# A minibinder against a DUF2171 protein, side chain by side chain

We began with a 93-residue minibinder that rested a strand, a helix and two loops against its target, a DUF2171 domain-containing protein from Cyanobacteriota. Every structure and outcome here was predicted computationally, and none was checked by experiment.

The target, possibly one domain of the full protein: MDISEIRADLAVYAEGPGGLDGASDVHLGTVEAVEAGNYIKIKKFDSPDGKPHWFPISWVRAVDESAVFLNKTADQALAELSNEAPTGA

The starting design: MINPADVKIVETIFTLTLEDPDGEKVELEVTGDQPFVLDPEYFGSPAEMREAIARSAAAYAKVVARRYAREKGDGTRYIPPPDLENMEIRVLN

Predicted structure:
């Protein structure tokens, strides 16, 4: 997986209820930016609660031209998404 | 963090259109699942909440359409936008 492929406007998907074998993609939002080289920001306007969220780039399982696919289930991602921007200073 | 107890899975059912190399339309029915806190105060209004759901559906339409086109491999291409005016929205519990 090449970090440079992660860019604004890619959709973000977690694994569905069946896990890796379930094949269901659960939409969590849209990439706004890759911040500090380590975190990805999700735009507020299509996020689950209408607010921006952040997750570490290590969550990324795969990237293609349309989307970022996470190594988390939807339930795991929802519980672990950050409500605050990471501090780089 | 989003409290999982506040979240509902919203199912959207809609159609998208591709065009094969001969110019013939291909219509696909798509079901997308998105977690949402179904509280208009989080989004500002009921209308803004519906817009967020529609944006999520449109994003998924692109993923499904690109996957389909790639599997065909014959020049079949997505014709946006998906039909969100007739989109069915269901809340799964």
């Amino acid at each position: 997986m090449d970090i440079s492929e992660i860019r604004a406007d890619l959709a973000v998907y977690a694994e569905g209820p069946g896990g890796l074998d379930g094949a269901s993609d659960v939409h969590l939002g849209t990439v706004e930016a890759v911040e500090a080289g380590n975190y990805i920001k999700i735009k507020k306007f299509d996020s689950p609660d209408g607010k921006p969220h952040w997750f570490p780039i290590s969550w990324v399982r795969a990237v293609d031209e349309s989307a970022v696919f996470l190594n988390k289930t939807a339930d795991q991602a929802l519980a672990e998404l950050s409500n605050e921007a990471p501090t780089g200073a | 963090m989003i409290n999982p107890a506040d979240v509902k899975i919203v199912e959207t059912i809609f159609t998208l259109t591709l065009e094969d190399p001969d110019g013939e339309k291909v219509e696909l029915e798509v079901t997308g699942d998105q977690p949402f806190v179904l509280d208009p105060e989080y989004f500002g209004s009921p209308a803004e909440m519906r817009e967020a759901i529609a944006r999520s559906a449109a994003a998924y339409a692109k993923v499904v359409a690109r996957r389909y086109a790639r599997e065909k491999g014959d020049g079949t291409r997505y014709i946006p936008p998906p039909d969100l005016e007739n989109m069915e929205i269901r809340v799964l519990n």

The binder's second strand ran through the middle of the interface, where Asp33 and Val37 made backbone hydrogen bonds to target His27 and Pro48. At the binder's N-terminus, Ile2 nestled against target Pro48, Asp49, His53 and Leu78. Along its helix, Tyr60 and Val63 covered target Tyr13.

Each step made substitutions in the best binder so far, which I'll call the template.

## The helix and the flanking loops

The first step, p.Arg55Pro, replaced a helix arginine that grazed target Phe45 and Asp46. Placed in the template, it seemed unfavorable to predicted binding. No reliable pose emerged. Proline lacks a backbone amide hydrogen and may have disturbed the helix.

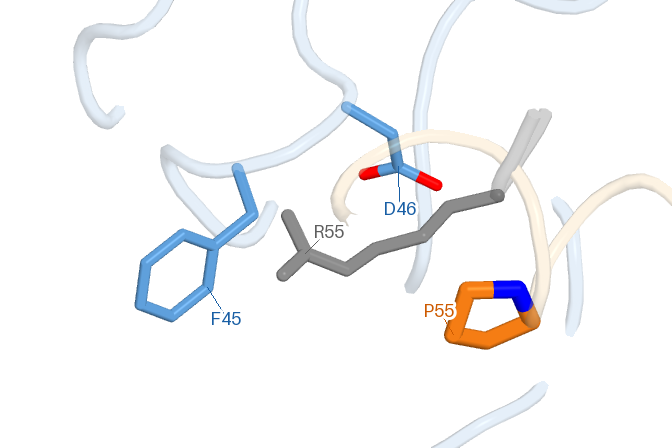
Here is p.Arg55Pro beside target Phe45 and Asp46, with the old side chain gray, the new one orange and target residues blue. Dashes in these pictures mark polar contacts in a single prediction; only those that persist from model to model count as bonds in the text.

Now consider p.Val7Tyr/p.Arg55Val, which changed that same arginine and a first-strand valine that brushed target Leu78. The pair tended to worsen modelled binding, and the binder's placement became uncertain. Valine suits helices poorly and tyrosine adds bulk, so either could have been responsible.

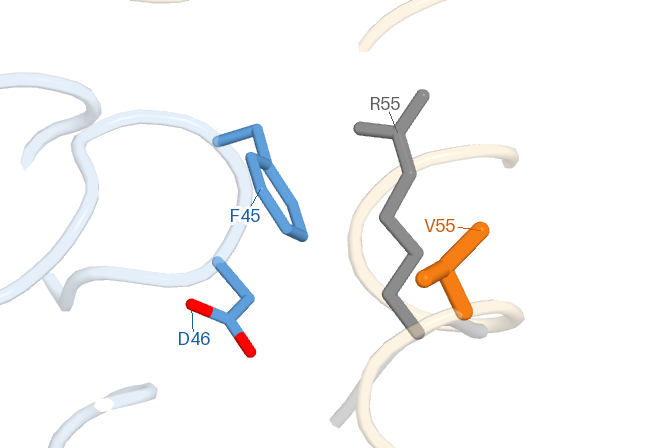
This is p.Arg55Val, overlaid on the template's pose, near target Phe45 and Asp46.

The binder was next altered by p.Tyr42Ala, removing a loop ring that lay against target Asp49 and Lys51. Its predicted grip stayed about as it was. Alanine only skimmed target Asp49 and Gly50, suggesting that the ring's packing had contributed little. The template kept its tyrosine.

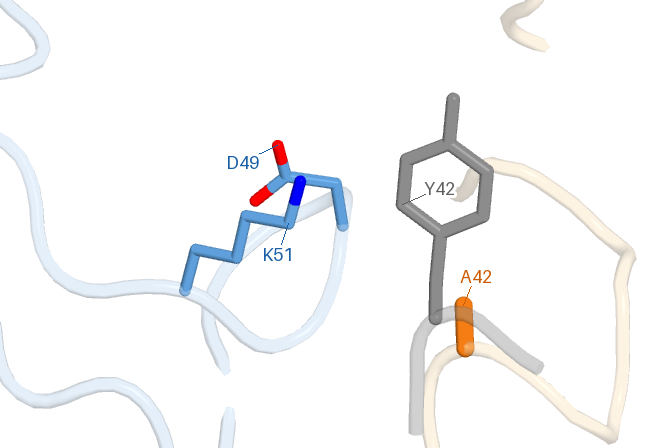
Here p.Tyr42Ala appears with target Asp49 and Lys51.

Then p.Ile2Val shortened the side chain lying among target Pro48, Asp49, His53 and Leu78. With it, computed affinity held roughly level. Valine kept all those neighbors except Pro48, which apparently sufficed, although binder Asp33 lost its backbone bond to target His27. The substitution was not kept.

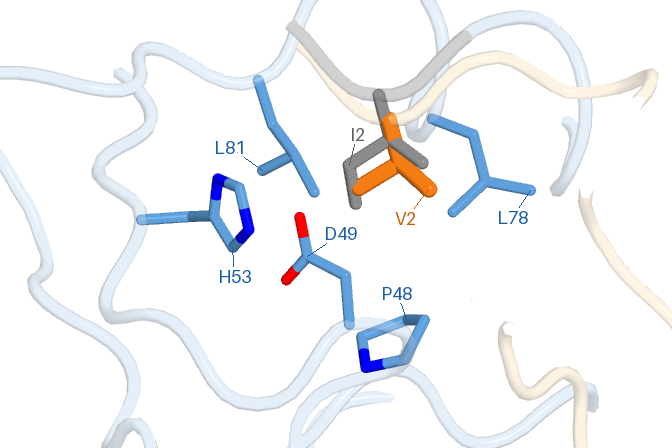
We see p.Ile2Val among target Pro48, Asp49, His53, Leu78 and Leu81.

In p.Ile2Val/p.Arg55Tyr, that same shortening accompanied a change to the arginine beside target Phe45 and Asp46. In the template, the pair seemed to hinder predicted binding, and no dependable pose was found. Since the valine alone had been neutral, suspicion fell on binder position 55. All three variants lacking that arginine had fared worse, so it may have mattered more than its light contacts implied.

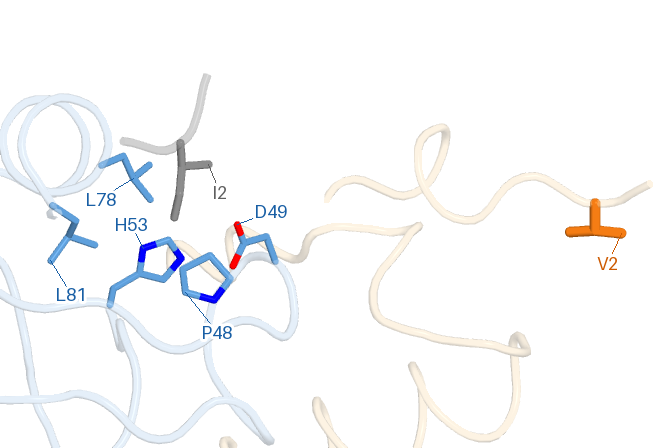
This overlay on the template's pose shows p.Ile2Val near target Pro48, Asp49, His53 and Leu78.

## The central strand

Consider p.Pro35Ala, at a strand proline that pressed against target Val26, Leu28, Pro48 and Leu78. It tended to improve modelled binding, and this variant became the template. Alanine retained the contact with target Leu78 and formed a backbone hydrogen bond with target His27. The likely reason was that alanine has the amide hydrogen that proline lacks. That gain apparently outweighed the loss of backbone bonds from binder Met1 and Ile2 to target Leu81 and Leu78.

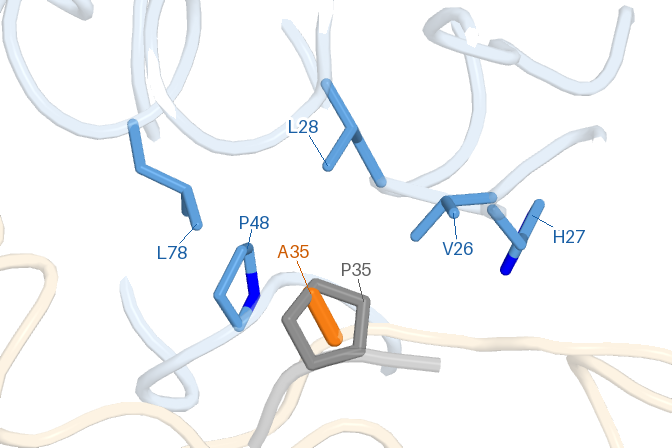
Here is p.Pro35Ala with target Val26, His27, Leu28, Pro48 and Leu78.

One residue along, the binder was altered by p.Phe36His, where phenylalanine now lay across target Asp46, Ser47 and Pro48. Its predicted grip was greatly loosened. The complex could not be placed with confidence, perhaps because a smaller, polar ring made a poor partner for the target's proline.

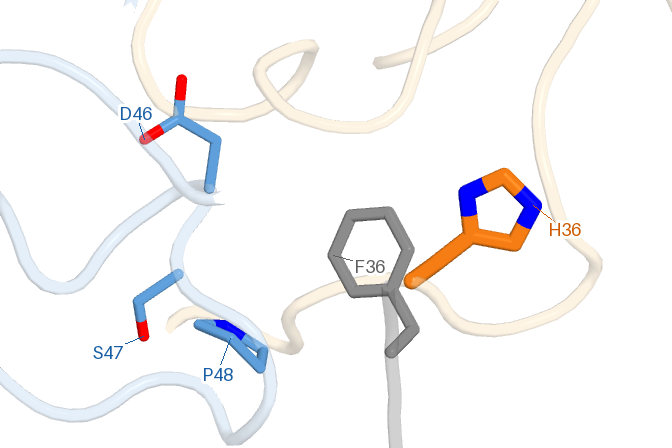
Laid onto the template's pose, p.Phe36His faces target Asp46, Ser47 and Pro48.

The substitution p.Phe36Arg put a positive charge in place of that same ring on the target's Pro48 loop. With it, expected affinity fell sharply, and again there was no trustworthy pose. Although the loop carried acidic residues, this spot seemed to call for nonpolar packing.

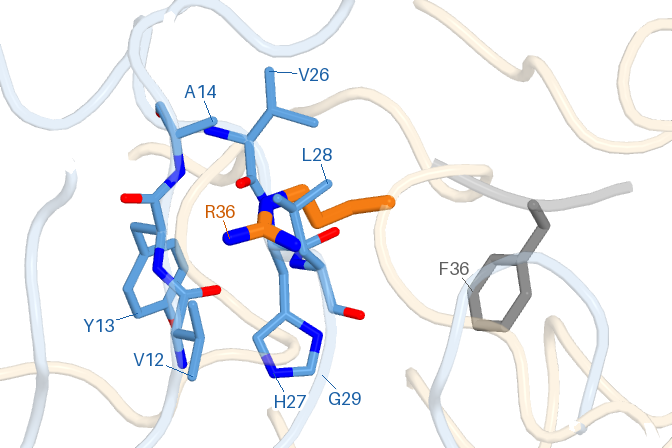
Overlaid on the template's pose, p.Phe36Arg is shown with target residues including Tyr13, Val26, His27 and Leu28.

## The helix face

Next came p.Glu11Arg/p.Tyr60His. The first-strand glutamate had no lasting target contact, while the helix tyrosine leaned on target Tyr13 and shared a backbone-mediated hydrogen bond with it. Placed in the template, the pair seemed highly favorable to predicted binding, and both were carried forward.

Binder His60 packed against and hydrogen-bonded to target Tyr13, while binder Arg11 just reached target Ser24. Binder Arg70 gained a salt bridge to target Glu65, although binder Ala35 and Ser56 lost some packing. The compact histidine may have let the helix settle, or the charge reversal may have suited this acidic target. Neither substitution was tested alone.

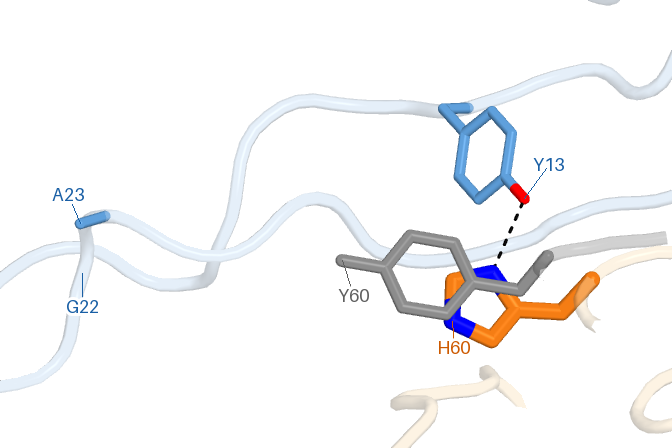
Here p.Tyr60His sits by target Tyr13, Gly22 and Ala23.

Farther along the helix, consider p.Arg66Met, where arginine made only glancing contact with target Ser66. It tended to leave modelled binding alone and was not retained. Methionine rested on that serine, and binder Arg70 added packing against target Glu65, but these extra contacts apparently counted for little.

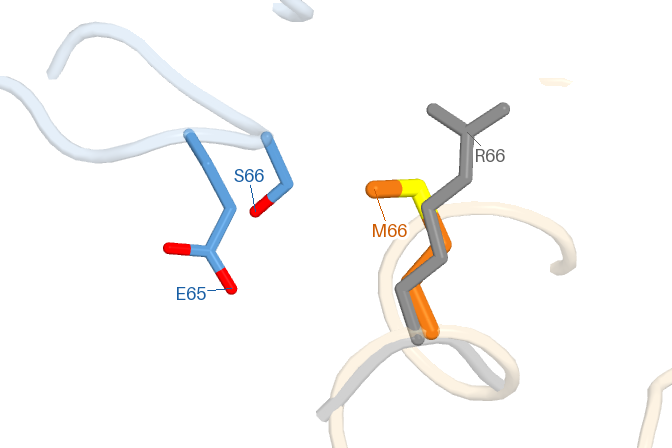
This view shows p.Arg66Met with target Glu65 and Ser66.

## The strand and the target's Pro48 loop

The binder was then altered by p.Phe36His/p.Val37Ile. The phenylalanine had covered target Pro48, and the valine had bonded to that proline's backbone while touching target Asp49. The computed grip became far looser.

Histidine hydrogen-bonded to the backbone of target Leu28 and Asp46, but isoleucine held no steady contact, and binder Phe43 and Arg55 lost packing. The new polar bonds probably could not replace the lost backbone pairing. Histidine alone had already been damaging in an earlier template, so isoleucine's share remained unclear.

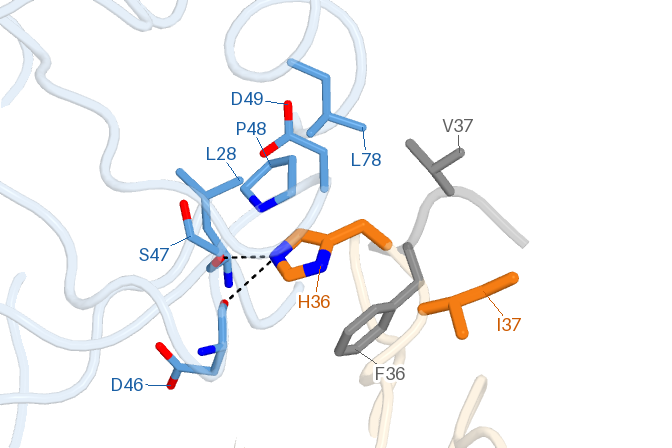
We see p.Phe36His/p.Val37Ile among target Leu28, Asp46, Ser47, Pro48, Asp49 and Leu78.

Another step, p.Phe36Met, exchanged the ring on target Pro48 for a flexible, nonpolar chain. With it, predicted affinity rose, and the variant became the template. Methionine kept the contact with target Pro48, which binder Ala35 now touched too. Binder Tyr42 gained a hydrogen bond to the backbone of target Asp49, and binder Arg55 packed against target Asp46, while binder Phe43 lost its packing. Methionine plausibly preserved the greasy contact while letting its neighbors fit more closely.

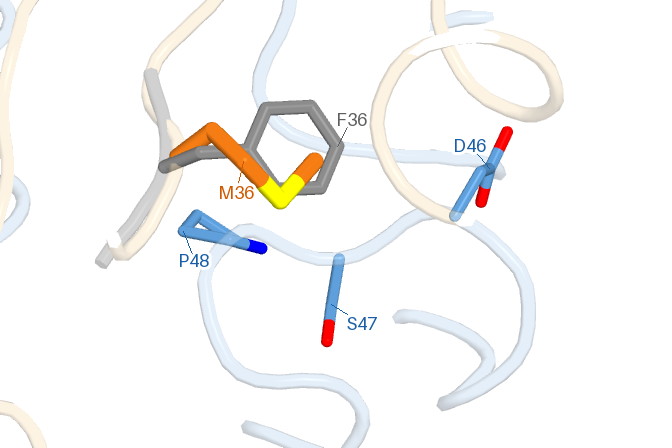
Here is p.Phe36Met beside target Asp46, Ser47 and Pro48.

Then p.Gln34Lys replaced a strand glutamine that lightly touched target Val26 and His27. In the template, it seemed unfavorable to modelled binding. Lysine did hydrogen-bond to target His27 and the backbone of target Asp46, but binder Asp33, Ala35 and Tyr42 lost interactions with target Val26, Pro48 and Asp49, respectively. Its own contacts may have come at its neighbors' expense.

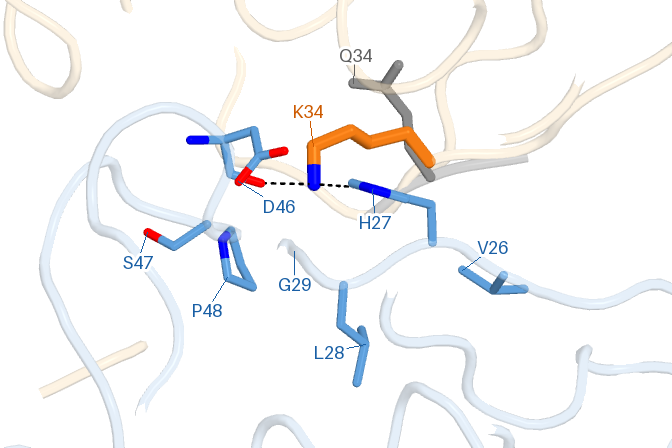
This is p.Gln34Lys with target residues including Val26, His27, Asp46 and Pro48.

## Around the edges of the interface

Consider p.Asn3Ser/p.Asp33Leu. The loop asparagine had no regular partner, while the aspartate touched target Val26 and paired with the backbone of target His27. Together the substitutions tended to leave predicted binding unchanged, and neither was kept. Serine found no partner either. Leucine preserved both contacts and also reached target Ser24, consistent with a position that worked mainly through its backbone.

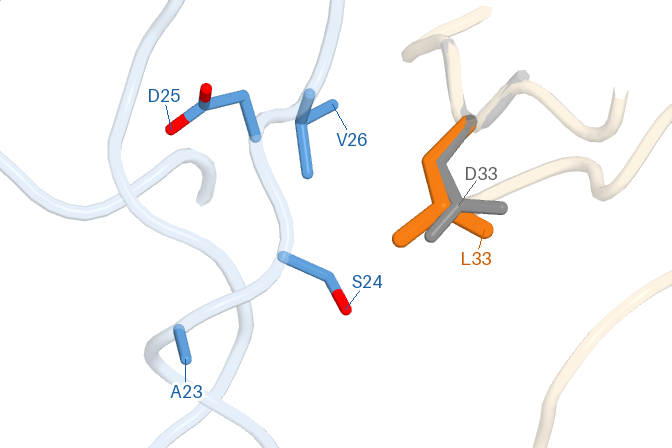
Here p.Asp33Leu lies alongside target Ala23, Ser24, Asp25 and Val26.

The binder was also altered by p.Asp33Ile/p.Val63Gly, changing that same aspartate and a helix valine seated on target Tyr13 and Ser66. Its expected grip was much weakened. Isoleucine maintained the aspartate's contacts, whereas glycine kept only a faint touch on target Ser66. Glycine, which removes packing and tends to destabilize helices, was the likelier cause, though it was never isolated.

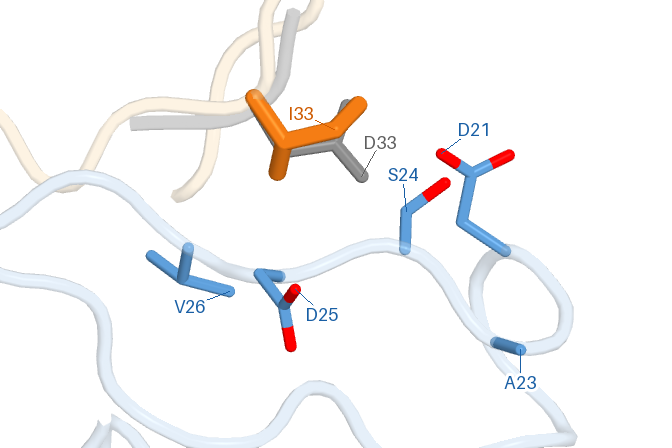
We see p.Asp33Ile near target Asp21, Ala23, Ser24, Asp25 and Val26.

The substitution p.Arg67Met replaced a helix arginine that, in this template, formed a salt bridge with target Asp64. With it, computed affinity fell. Methionine merely brushed target Asp64 and Phe69, so the missing charge pair was the probable explanation.

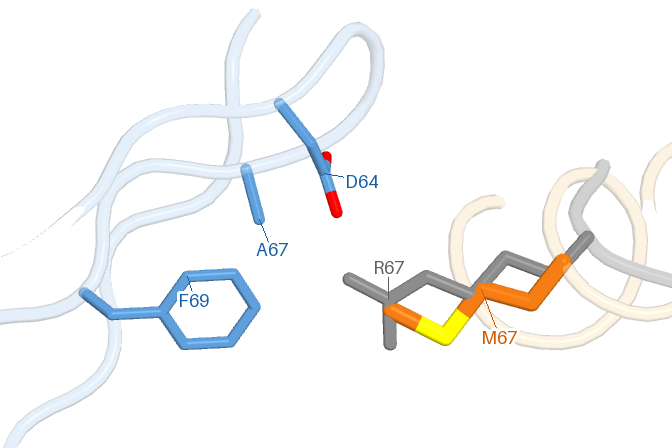
This view places p.Arg67Met by target Asp64, Ala67 and Phe69.

In p.Ile2Leu/p.Asp33Leu, leucines replaced the isoleucine touching target Asp49, His53 and Leu78 and the aspartate beside target Val26 and His27. Placed in the template, they seemed inconsequential for predicted binding and were not adopted. Binder Leu2 added contact with target Pro48 and a backbone-mediated hydrogen bond with target Asn83, and binder Leu33 again reached target Ser24. The contacts did not explain why these additions brought no benefit.

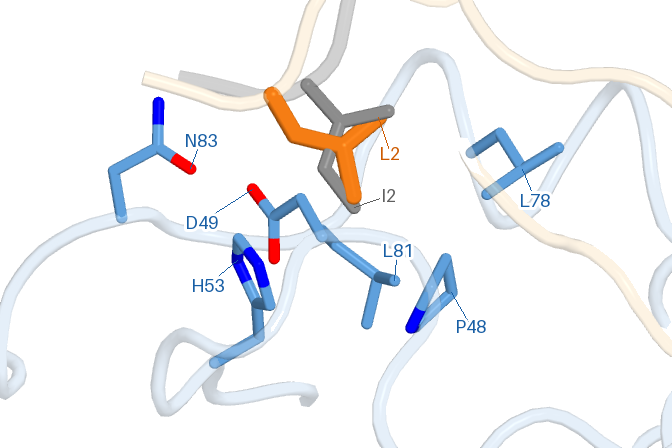
Here is p.Ile2Leu among target Pro48, Asp49, His53, Leu78, Leu81 and Asn83.

## The whole interface

The best design of the series carried p.Glu11Arg/p.Pro35Ala/p.Phe36Met/p.Tyr60His. It was predicted to bind far better than the starting design, and its interface was modelled with confidence.

Its sequence: MINPADVKIVRTIFTLTLEDPDGEKVELEVTGDQAMVLDPEYFGSPAEMREAIARSAAAHAKVVARRYAREKGDGTRYIPPPDLENMEIRVLN

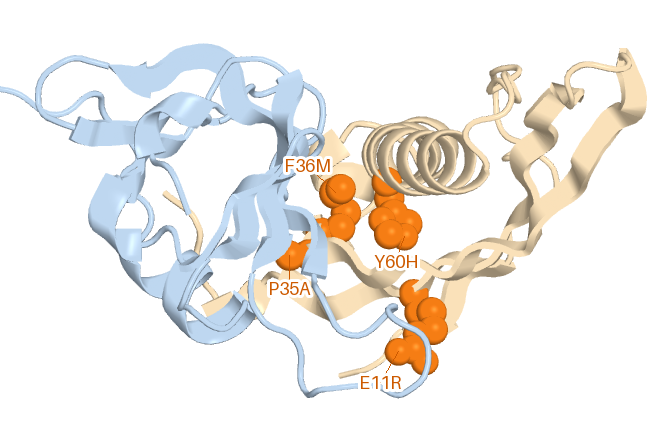
The whole complex shows the target in pale blue and the binder in pale orange, with side chains that differ from the start as orange spheres.

So what did this target want? The predictions favored a binder strand whose backbone paired with target His27 through positions 33 and 35, and with target Pro48 through position 37. That went with alanine rather than proline at binder position 35 and a nonpolar side chain at 36, preferably methionine.

On the binder's helix, they favored valine at 63 against target Tyr13, and arginines at 55, 67 and 70 facing target Asp46, Asp64 and Glu65. Binder His60, hydrogen-bonded to target Tyr13, was favored jointly with binder Arg11. There was more freedom elsewhere in the binder: position 2 accepted other branched nonpolar residues, 33 accepted leucine, 42 alanine and 66 methionine.

The predictions argued against histidine or arginine at binder position 36, lysine at 34, giving up Arg55 or Arg67, and probably glycine at 63. Extra contacts alone were a poor guide, especially when they displaced the strand's existing bonds and packing.